A lysine, with its long hydrocarbon stem and charged tip, stands out among the leucines, valines and alanines of a largely helical site on the flagellar protein FliL from Pseudomonadota. This protein is our target, and the binder is a 124-residue nanobody.

Target sequence: MRNFWTIFTVALLIFSASAQANESKEGGSSPYAKLEVFTVNLQGLTHYLQVGIALKVSKSEVGEEVKVWNPVIRHELILLLSSQNSEELATTEGKKKVMAAIKTVINKILKLDDKEGVTDVLFESFVIQ

Starting nanobody: EVQLVESGGGVVQPGRSLRLSCAASGFTFSKNYMHWVRQAPGKGLEWIGNIYPGGLTNYNPSLKSLVTISRDDSTNTLYLQMNSLRAEDTAIYYCAKDDPNTVSYNPLDRLDYWGKGTLVTVSS

Folding the sequences together gives this model.
């Protein structure tokens, strides 16, 4: 029992370390930095939004800064998204305005111009319920 | 030097509409968040709302039905449209610039430059 537990634990840790290392290398090859899914209550609290966001970055170093600042980025985006109206968000124009605002907010946090930081924002998924 | 100059204030009858303007200079207007704030006589500052680059707006929930914020980046001008004005909307209205270096939950703590304000008096 003690040897089985030890061997099993070592194998799981090795597998996890390999996966994390591969994610770092694979992330460095993409011009996109993906954020974890947001789930927020919208204005009025009668609807909520689930949204997947991908950020186009000017260079891989920006993607690494997004990871470093992730808690601040998530905080600011939760505040931004939760203040929005569900009817406006359902429109194409509302989504375009939100994408522009997300870019501005993130580049403010990173202290980079729009040309040198996040250059574009994409919705990978967008569900209002 | 950053300058914000409000205009369009004056005396207006209840139920009327009024549009305020704010002429901005000394910074890249098109890349900055802009805010409207008001102060009624004998009261504290009340945040009205803001507008991001690209036109997304956020409003104080208590004022959302009364106001619309817009911007024209070609003329560096911020606007506040107010409708169905009431006596309680009498205030000095300020245009303010968001500080690019401050991140705060309270929008009033994020403002680095303010205009001198324009007085709106709603009176019959």
């Amino acid at each position: 029992m003690r040897n089985f537990w030890t061997i099993f634990t070592v194998a799981l840790l090795i597998f996890s370390a390999s996966a994390q290392a591969n994610e770092s290398k694979e992330g460095g090859s993409s011009p996109y930095a993906k954020l974890e899914v947001f789930t927020v209550n919208l204005q009025g609290l009668t609807h909520y939004l689930q949204v997947g966001i991908a950020l186009k970055v000017s260079k891989s170093e920006v993607g690494e800064e997004v990871k470093v600042w992730n808690p601040v980025i998530r905080h600011e985006l939760i505040l931004l998204l939760s203040s929005q109206n569900s009817e406006e968000l359902a429109t194409t124009e509302g989504k375009k305005k939100v994408m522009a605002a997300i870019k501005t907010v993130i580049n403010k946090i990173l202290k980079l111009d729009d040309k040198e930081g996040v250059t574009d924002v994409l919705f990978e998924s967008f569900v209002i319920q | 030097e950053v300058q914000l100059v409000e205009s369009g204030g004056g005396v207006v009858q209840p139920g009327r509409s009024l549009r305020l303007s704010c002429a901005a200079s000394g910074f890249t207007f098109s890349k900055n968040y802009m805010h409207w704030v008001r102060q009624a006589p004998g009261k504290g500052l009340e945040w009205i709302g803001n507008i991001y680059p690209g036109g997304l707006t956020n409003y104080n929930p208590s004022l959302k039905s009364l106001v619309t914020i817009s911007r024209d980046d070609s003329t560096n001008t911020l606007y506040l449209q107010m409708n169905s004005l009431r006596a309680e909307d009498t205030a000095i209205y300020y245009c303010a610039k968001d500080d690019p270096n401050t991140v705060s939950y309270n929008p009033l703590d994020r403002l680095d430059y303010w205009g001198k304000g324009t007085l709106v008096t709603v009176s019959s």

Every structure and every verdict on binding here comes from computation, not measurement. Residues are numbered sequentially along each chain, not by an antibody scheme. Each step modifies the parent sequence, the best design so far.

The first step puts glutamate in place of Gly55 in CDR2, and the model suggests that this leaves affinity lower than before. Neither the starting design nor the variant can be placed reliably on the target, so no contact explains the result. Gly55 stays.

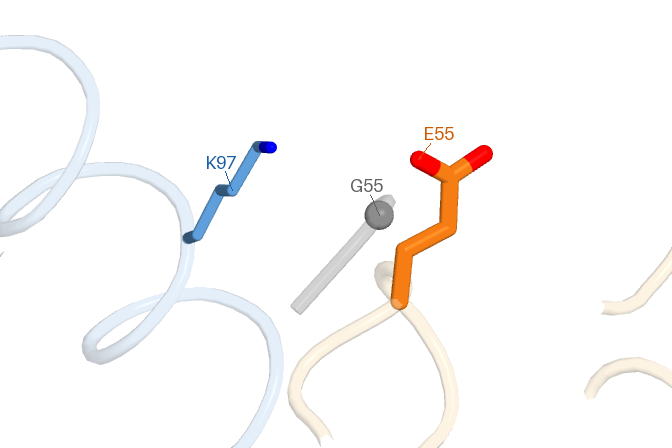
Glutamate in place of Gly55, shown with target Lys97; in close-ups the old side chain is gray, the new one orange and target residues blue. In every panel, a dashed line is a polar contact in that particular model; the text goes by what most predictions agree on, which may be fewer bonds.

Against the parent sequence, alanine in place of Asn58 in CDR2 likely wins on binding. The nanobody now has a credible docked position, with Ala58 grazing target Ser83 and Gln84. A small side chain may let the loop approach this polar edge more easily. Ala58 is carried forward.

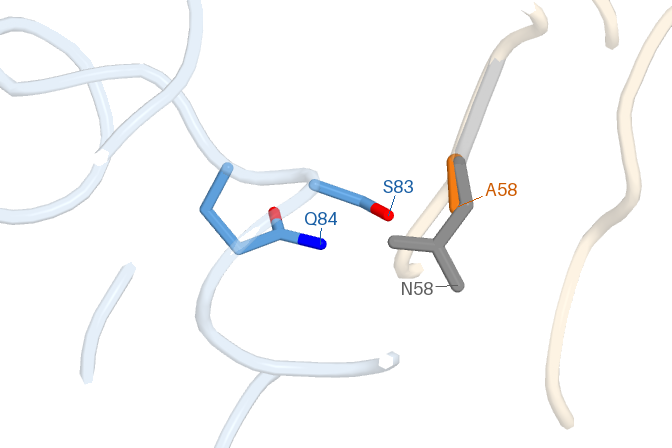
Alanine in place of Asn58, with target Ser83 and Gln84 and the old binder superimposed on the new pose.

Next come threonine in place of Pro53 in CDR2 and histidine in place of Ser104 in CDR3. This binder is predicted to bind more weakly than the parent sequence. Pro53 rests against target Thr104, while Ser104 only brushes target His75 and Glu76; the variant has no dependable placement. Losing proline's rigidity could be responsible, but the two effects cannot be separated. Neither substitution is kept.

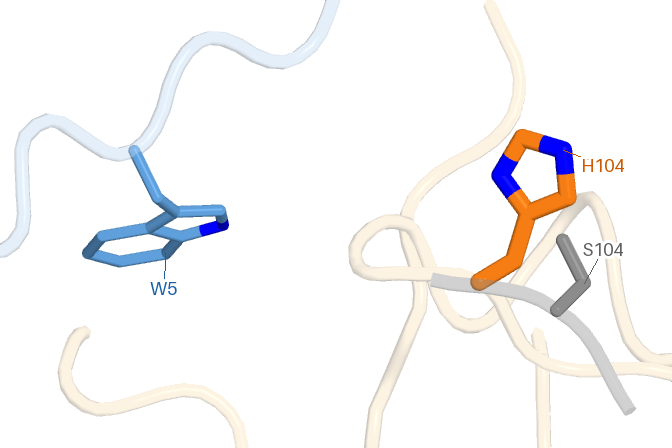
Histidine in place of Ser104, shown with target Trp5.

Grafting on phenylalanine in place of Tyr52 in CDR2 and tyrosine in place of Arg110 in CDR3 greatly loosens the modelled grip. In the parent, Tyr52 lies on a hydrophobic patch of target Leu80, Ala101 and Val105, and Arg110 forms a salt bridge with target Glu76. The variant, lacking both that hydroxyl at position 52 and the positive charge, no longer docks convincingly. Either loss could matter, and both substitutions are dropped.

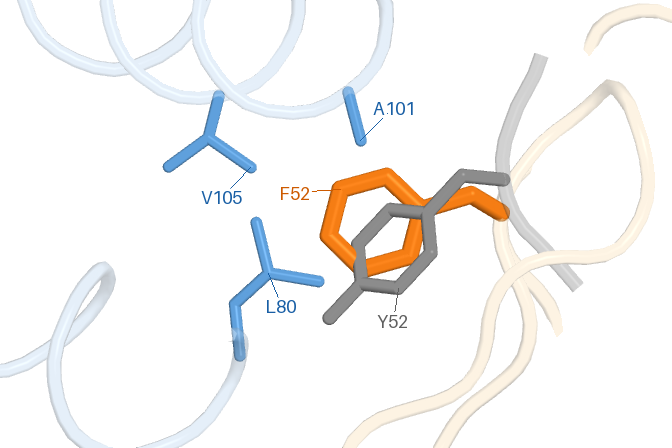
Phenylalanine in place of Tyr52, with target Leu80, Ala101 and Val105.

Introduce glutamate in place of Asp98 and valine in place of Thr102, both in CDR3, and the result is a predicted improvement in binding. Glu98 preserves the aspartate's salt bridge to target Lys108 and also packs against that lysine, plausibly thanks to its extra methylene. Val102, like the threonine, only skims the same residue.

The nanobody also shifts. Its Trp47 and Ala58 settle on target Leu79 and its Tyr59 on target Ser83, while its Pro53 and Lys64 leave target Thr104 and Gln43, respectively. The gain cannot be assigned to one substitution, and both enter the parent sequence.

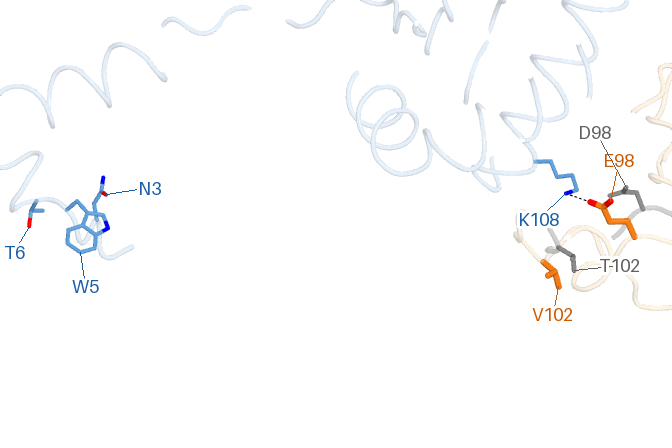
Glutamate in place of Asp98 and valine in place of Thr102, with target Asn3, Trp5, Thr6 and Lys108.

The model suggests that aspartate in place of Tyr105 in CDR3 leaves affinity much lower than before. The tyrosine lies against target His75 and makes a backbone hydrogen bond with it. Aspartate still hydrogen-bonds to the histidine, but gives up the packing and brings a negative charge near target Glu76, a probable source of repulsion. The binder shifts too, regaining contact with target Thr104 and Gln43 but losing contacts at Leu79 and Ser83. Tyr105 remains.

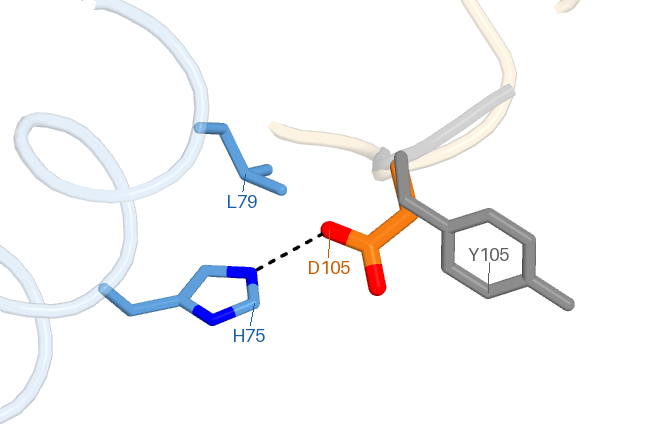
Aspartate in place of Tyr105, with target His75 and Leu79 and the old binder superimposed on the new pose.

Compared with the parent sequence, leucine in place of Val103 in CDR3 likely loses on binding by a wide margin. Valine nestles against target Trp69 and Ile109, whereas the leucine variant finds no reliable position. Both side chains are hydrophobic, so the difficulty may be one of shape in this particular parent. The substitution is set aside.

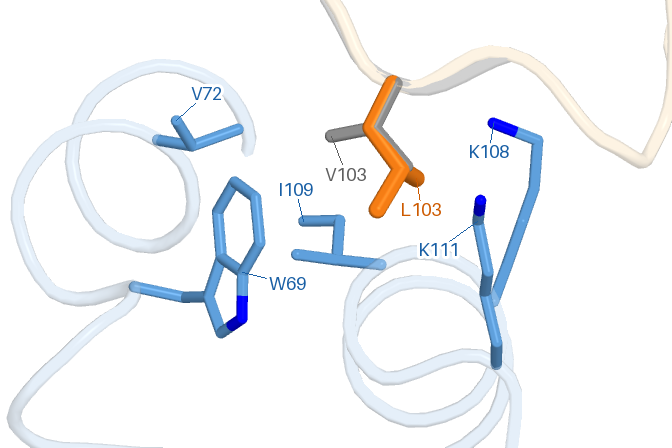
Leucine in place of Val103, overlaid on the earlier pose with target Trp69, Val72, Lys108, Ile109 and Lys111.

The next step evaluates glutamate in place of Tyr52 and tyrosine in place of Leu56, both in CDR2. This binder is expected to bind far more weakly than the parent sequence. Tyr52 covers the hydrophobic patch, and Leu56 adjoins it against target Leu80, Lys97 and Val98. A charge on a nonpolar surface and a bulky ring in the leucine's space could each explain why the docking becomes uncertain. Neither is retained.

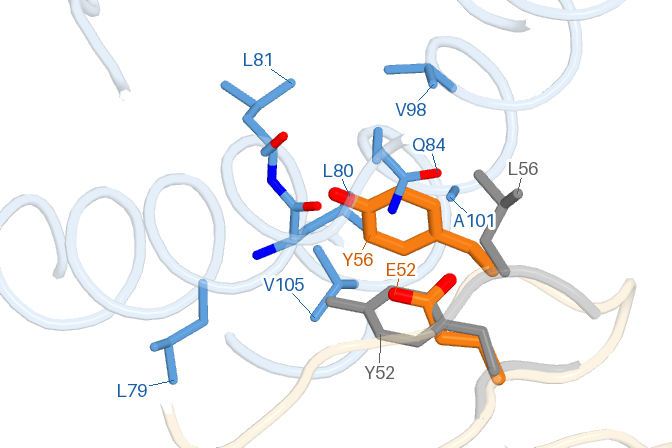
Glutamate in place of Tyr52 and tyrosine in place of Leu56, overlaid on the earlier pose with target Leu79, Leu80, Leu81, Gln84, Val98, Ala101 and Val105.

Putting glycine in place of Arg110 loosens the predicted grip on the target. The arginine has mixed surroundings, pairing with target Glu76 while lying near the like charge of target Lys108. Glycine makes no lasting contact. Losing the salt bridge, or making CDR3 more flexible, apparently outweighs any relief from repulsion, and Arg110 stays.

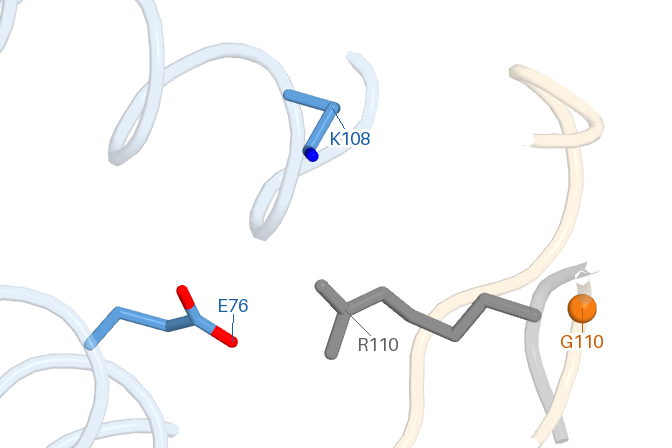
Glycine in place of Arg110, with target Glu76 and Lys108.

Introduce isoleucine in place of Tyr33 in CDR1, and computed binding improves. Where the tyrosine leans on target Lys108, isoleucine sits against target Thr104. The nanobody moves: its Pro53 returns to that threonine and its framework Lys64 packs and hydrogen-bonds with target Gln43, while contacts at target Leu79 and Ser83 are lost. A compact aliphatic group may suit the threonine's methyl and leave more room around the target lysine. Ile33 joins the parent sequence.

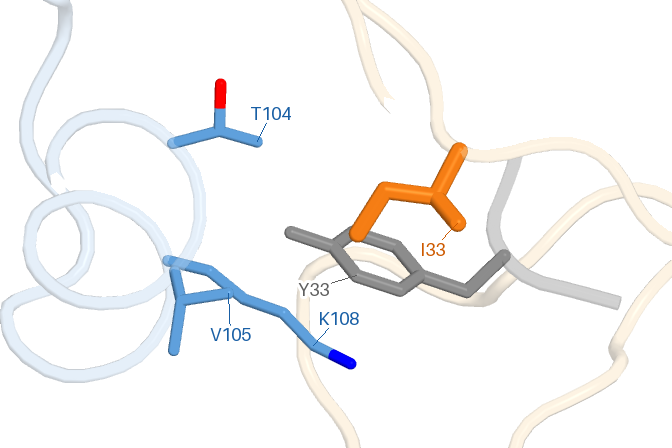
Isoleucine in place of Tyr33, with target Thr104, Val105 and Lys108.

According to the model, alanine in place of Pro53 together with glycine in place of Arg110 leaves affinity lower than before. Alanine keeps proline's contact with target Thr104, and glycine again makes no stable contact. In this parent Arg110 has no salt bridge, only its proximity to target Lys108, so the contacts do not explain the decline. Greater loop flexibility is one possibility. The parent is unchanged.

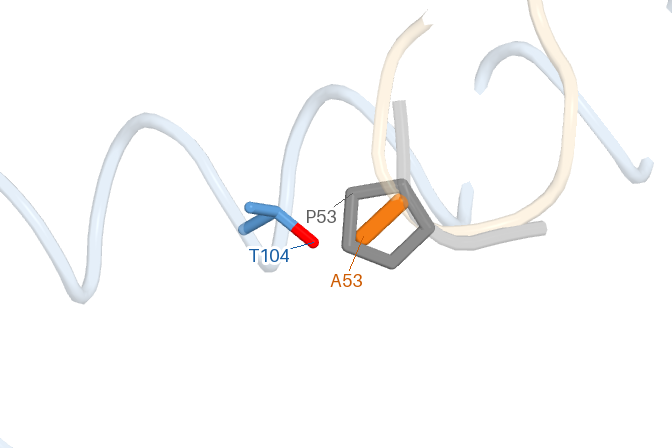
Alanine in place of Pro53, with target Thr104.

Against the parent sequence, a variant with glutamine in place of Val102 and lysine in place of Val103 likely loses heavily on binding. Binder position 102 trades a backbone hydrogen bond with target Lys108 for a glancing contact with Glu76. Position 103 trades packing on target Glu76 for a backbone hydrogen bond with His75. Although other contacts form at target Gln43 and Lys108, the binder's Ile33 and Lys64 lose theirs. Long polar side chains seem to redirect this part of CDR3, and the pair is discarded.

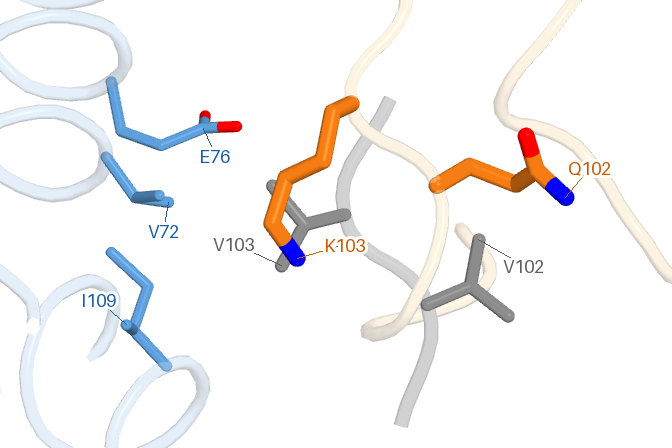
Glutamine in place of Val102 and lysine in place of Val103, with target Val72, Glu76 and Ile109.

Now consider aspartate in place of Asn101 and leucine in place of Val103, both in CDR3. This binder is predicted to bind more strongly than the parent sequence. Asp101, like the asparagine, only grazes target Lys108 and Lys111, though its charge may complement theirs. Leu103 lies against target Lys108 and Ile109 instead of Glu76, plausibly a better home for a hydrophobic group.

Both substitutions are carried forward. The same leucine fares very poorly in the earlier parent, but here Ile33 and Asp101 accompany it. The verdict on a substitution can depend on the sequence around it.

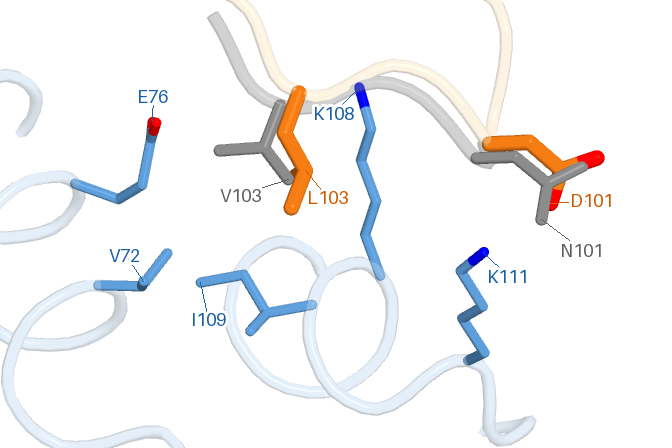
Aspartate in place of Asn101 and leucine in place of Val103, with target Val72, Glu76, Lys108, Ile109 and Lys111.

Grafting on asparagine in place of Asp109 in CDR3 leaves the modelled grip essentially unchanged. Neither residue keeps in contact with the target, which probably explains why the charge matters little. The parent keeps Asp109.

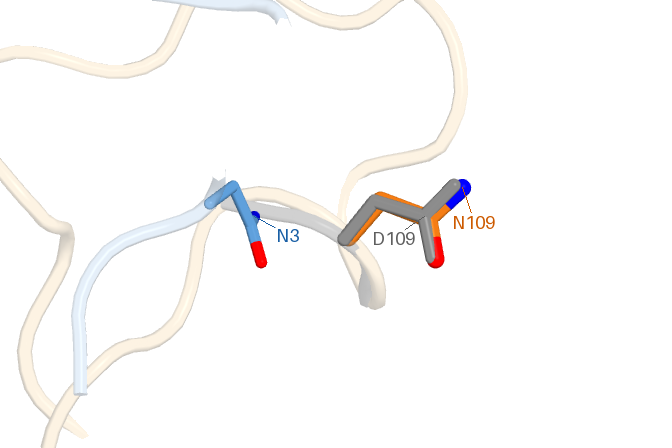
Asparagine in place of Asp109, with target Asn3 and the old binder superimposed on the new pose.

Introduce lysine in place of Gly54 and histidine in place of Ala58, both in CDR2, and predicted binding declines sharply. Gly54 lightly touches target Lys97 and Ala100, as Ala58 does target Ser83 and Gln84. The variant cannot be positioned with confidence. Either larger side chain may crowd the interface, and the new lysine may repel target Lys97. Both are dropped.

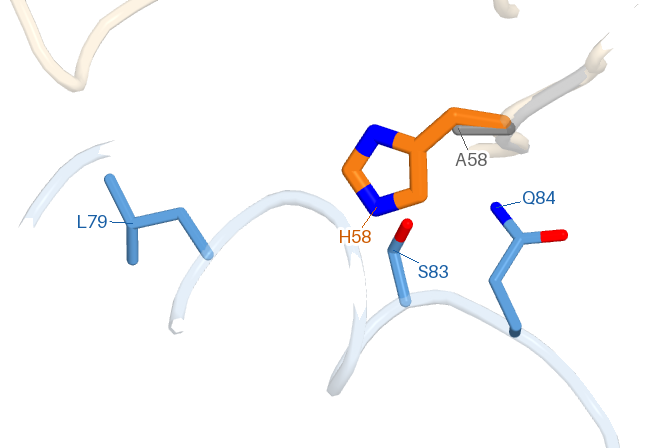
Histidine in place of Ala58, overlaid on the earlier pose with target Leu79, Ser83 and Gln84.

The model suggests that isoleucine in place of Leu56 leaves affinity far lower than before. Leucine fits among target Leu80, Gln84, Lys97, Val98 and Ala101, whereas its isomer yields no trustworthy complex. Isoleucine branches closer to the backbone, so this pocket appears to select for shape as well as hydrophobicity. Leu56 stays.

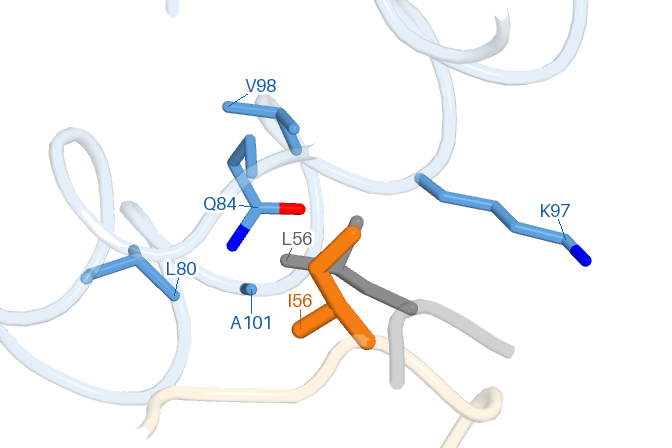
Isoleucine in place of Leu56, with target Leu80, Gln84, Lys97, Val98 and Ala101.

The best design overall carries Ile33, Ala58, Glu98, Asp101, Val102 and Leu103. Its interface is confidently modelled, and its predicted binding is far better than that of the start.

Final sequence: EVQLVESGGGVVQPGRSLRLSCAASGFTFSKNIMHWVRQAPGKGLEWIGNIYPGGLTAYNPSLKSLVTISRDDSTNTLYLQMNSLRAEDTAIYYCAKEDPDVLSYNPLDRLDYWGKGTLVTVSS

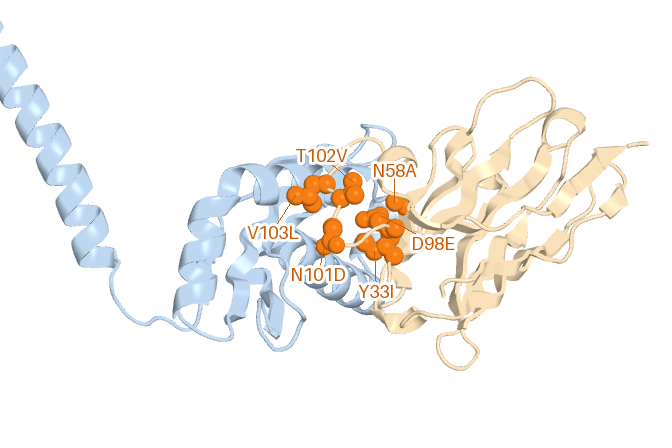
The final complex, with the target pale blue, the binder pale orange and side chains that differ from the start as orange spheres.

Against this target, the predictions favor a CDR2 that fits closely over target Leu80, Ala101 and Val105. That means tyrosine at binder position 52, leucine specifically at 56, and small residues at 54, 55 and 58. The binder's nonpolar Ile33 and Pro53 cover target Thr104, while its Thr57 and Lys64 add hydrogen bonds to target Gln84 and Gln43, respectively.

They also favor a CDR3 gathered around target Lys108, with a salt bridge from Glu98, backbone hydrogen bonds from Asp99 and Val102, and a hydrophobic residue at 103 whose best shape depends on the rest of the sequence. Binder Tyr105 supplies a ring against target His75 and Leu79, and Arg110 is preferred to glycine despite the like charge nearby. The predictions discourage acids at binder positions 52, 55 and 105, added bulk in CDR2, and long polar side chains at 102 and 103, although several of these cautions rest on paired substitutions.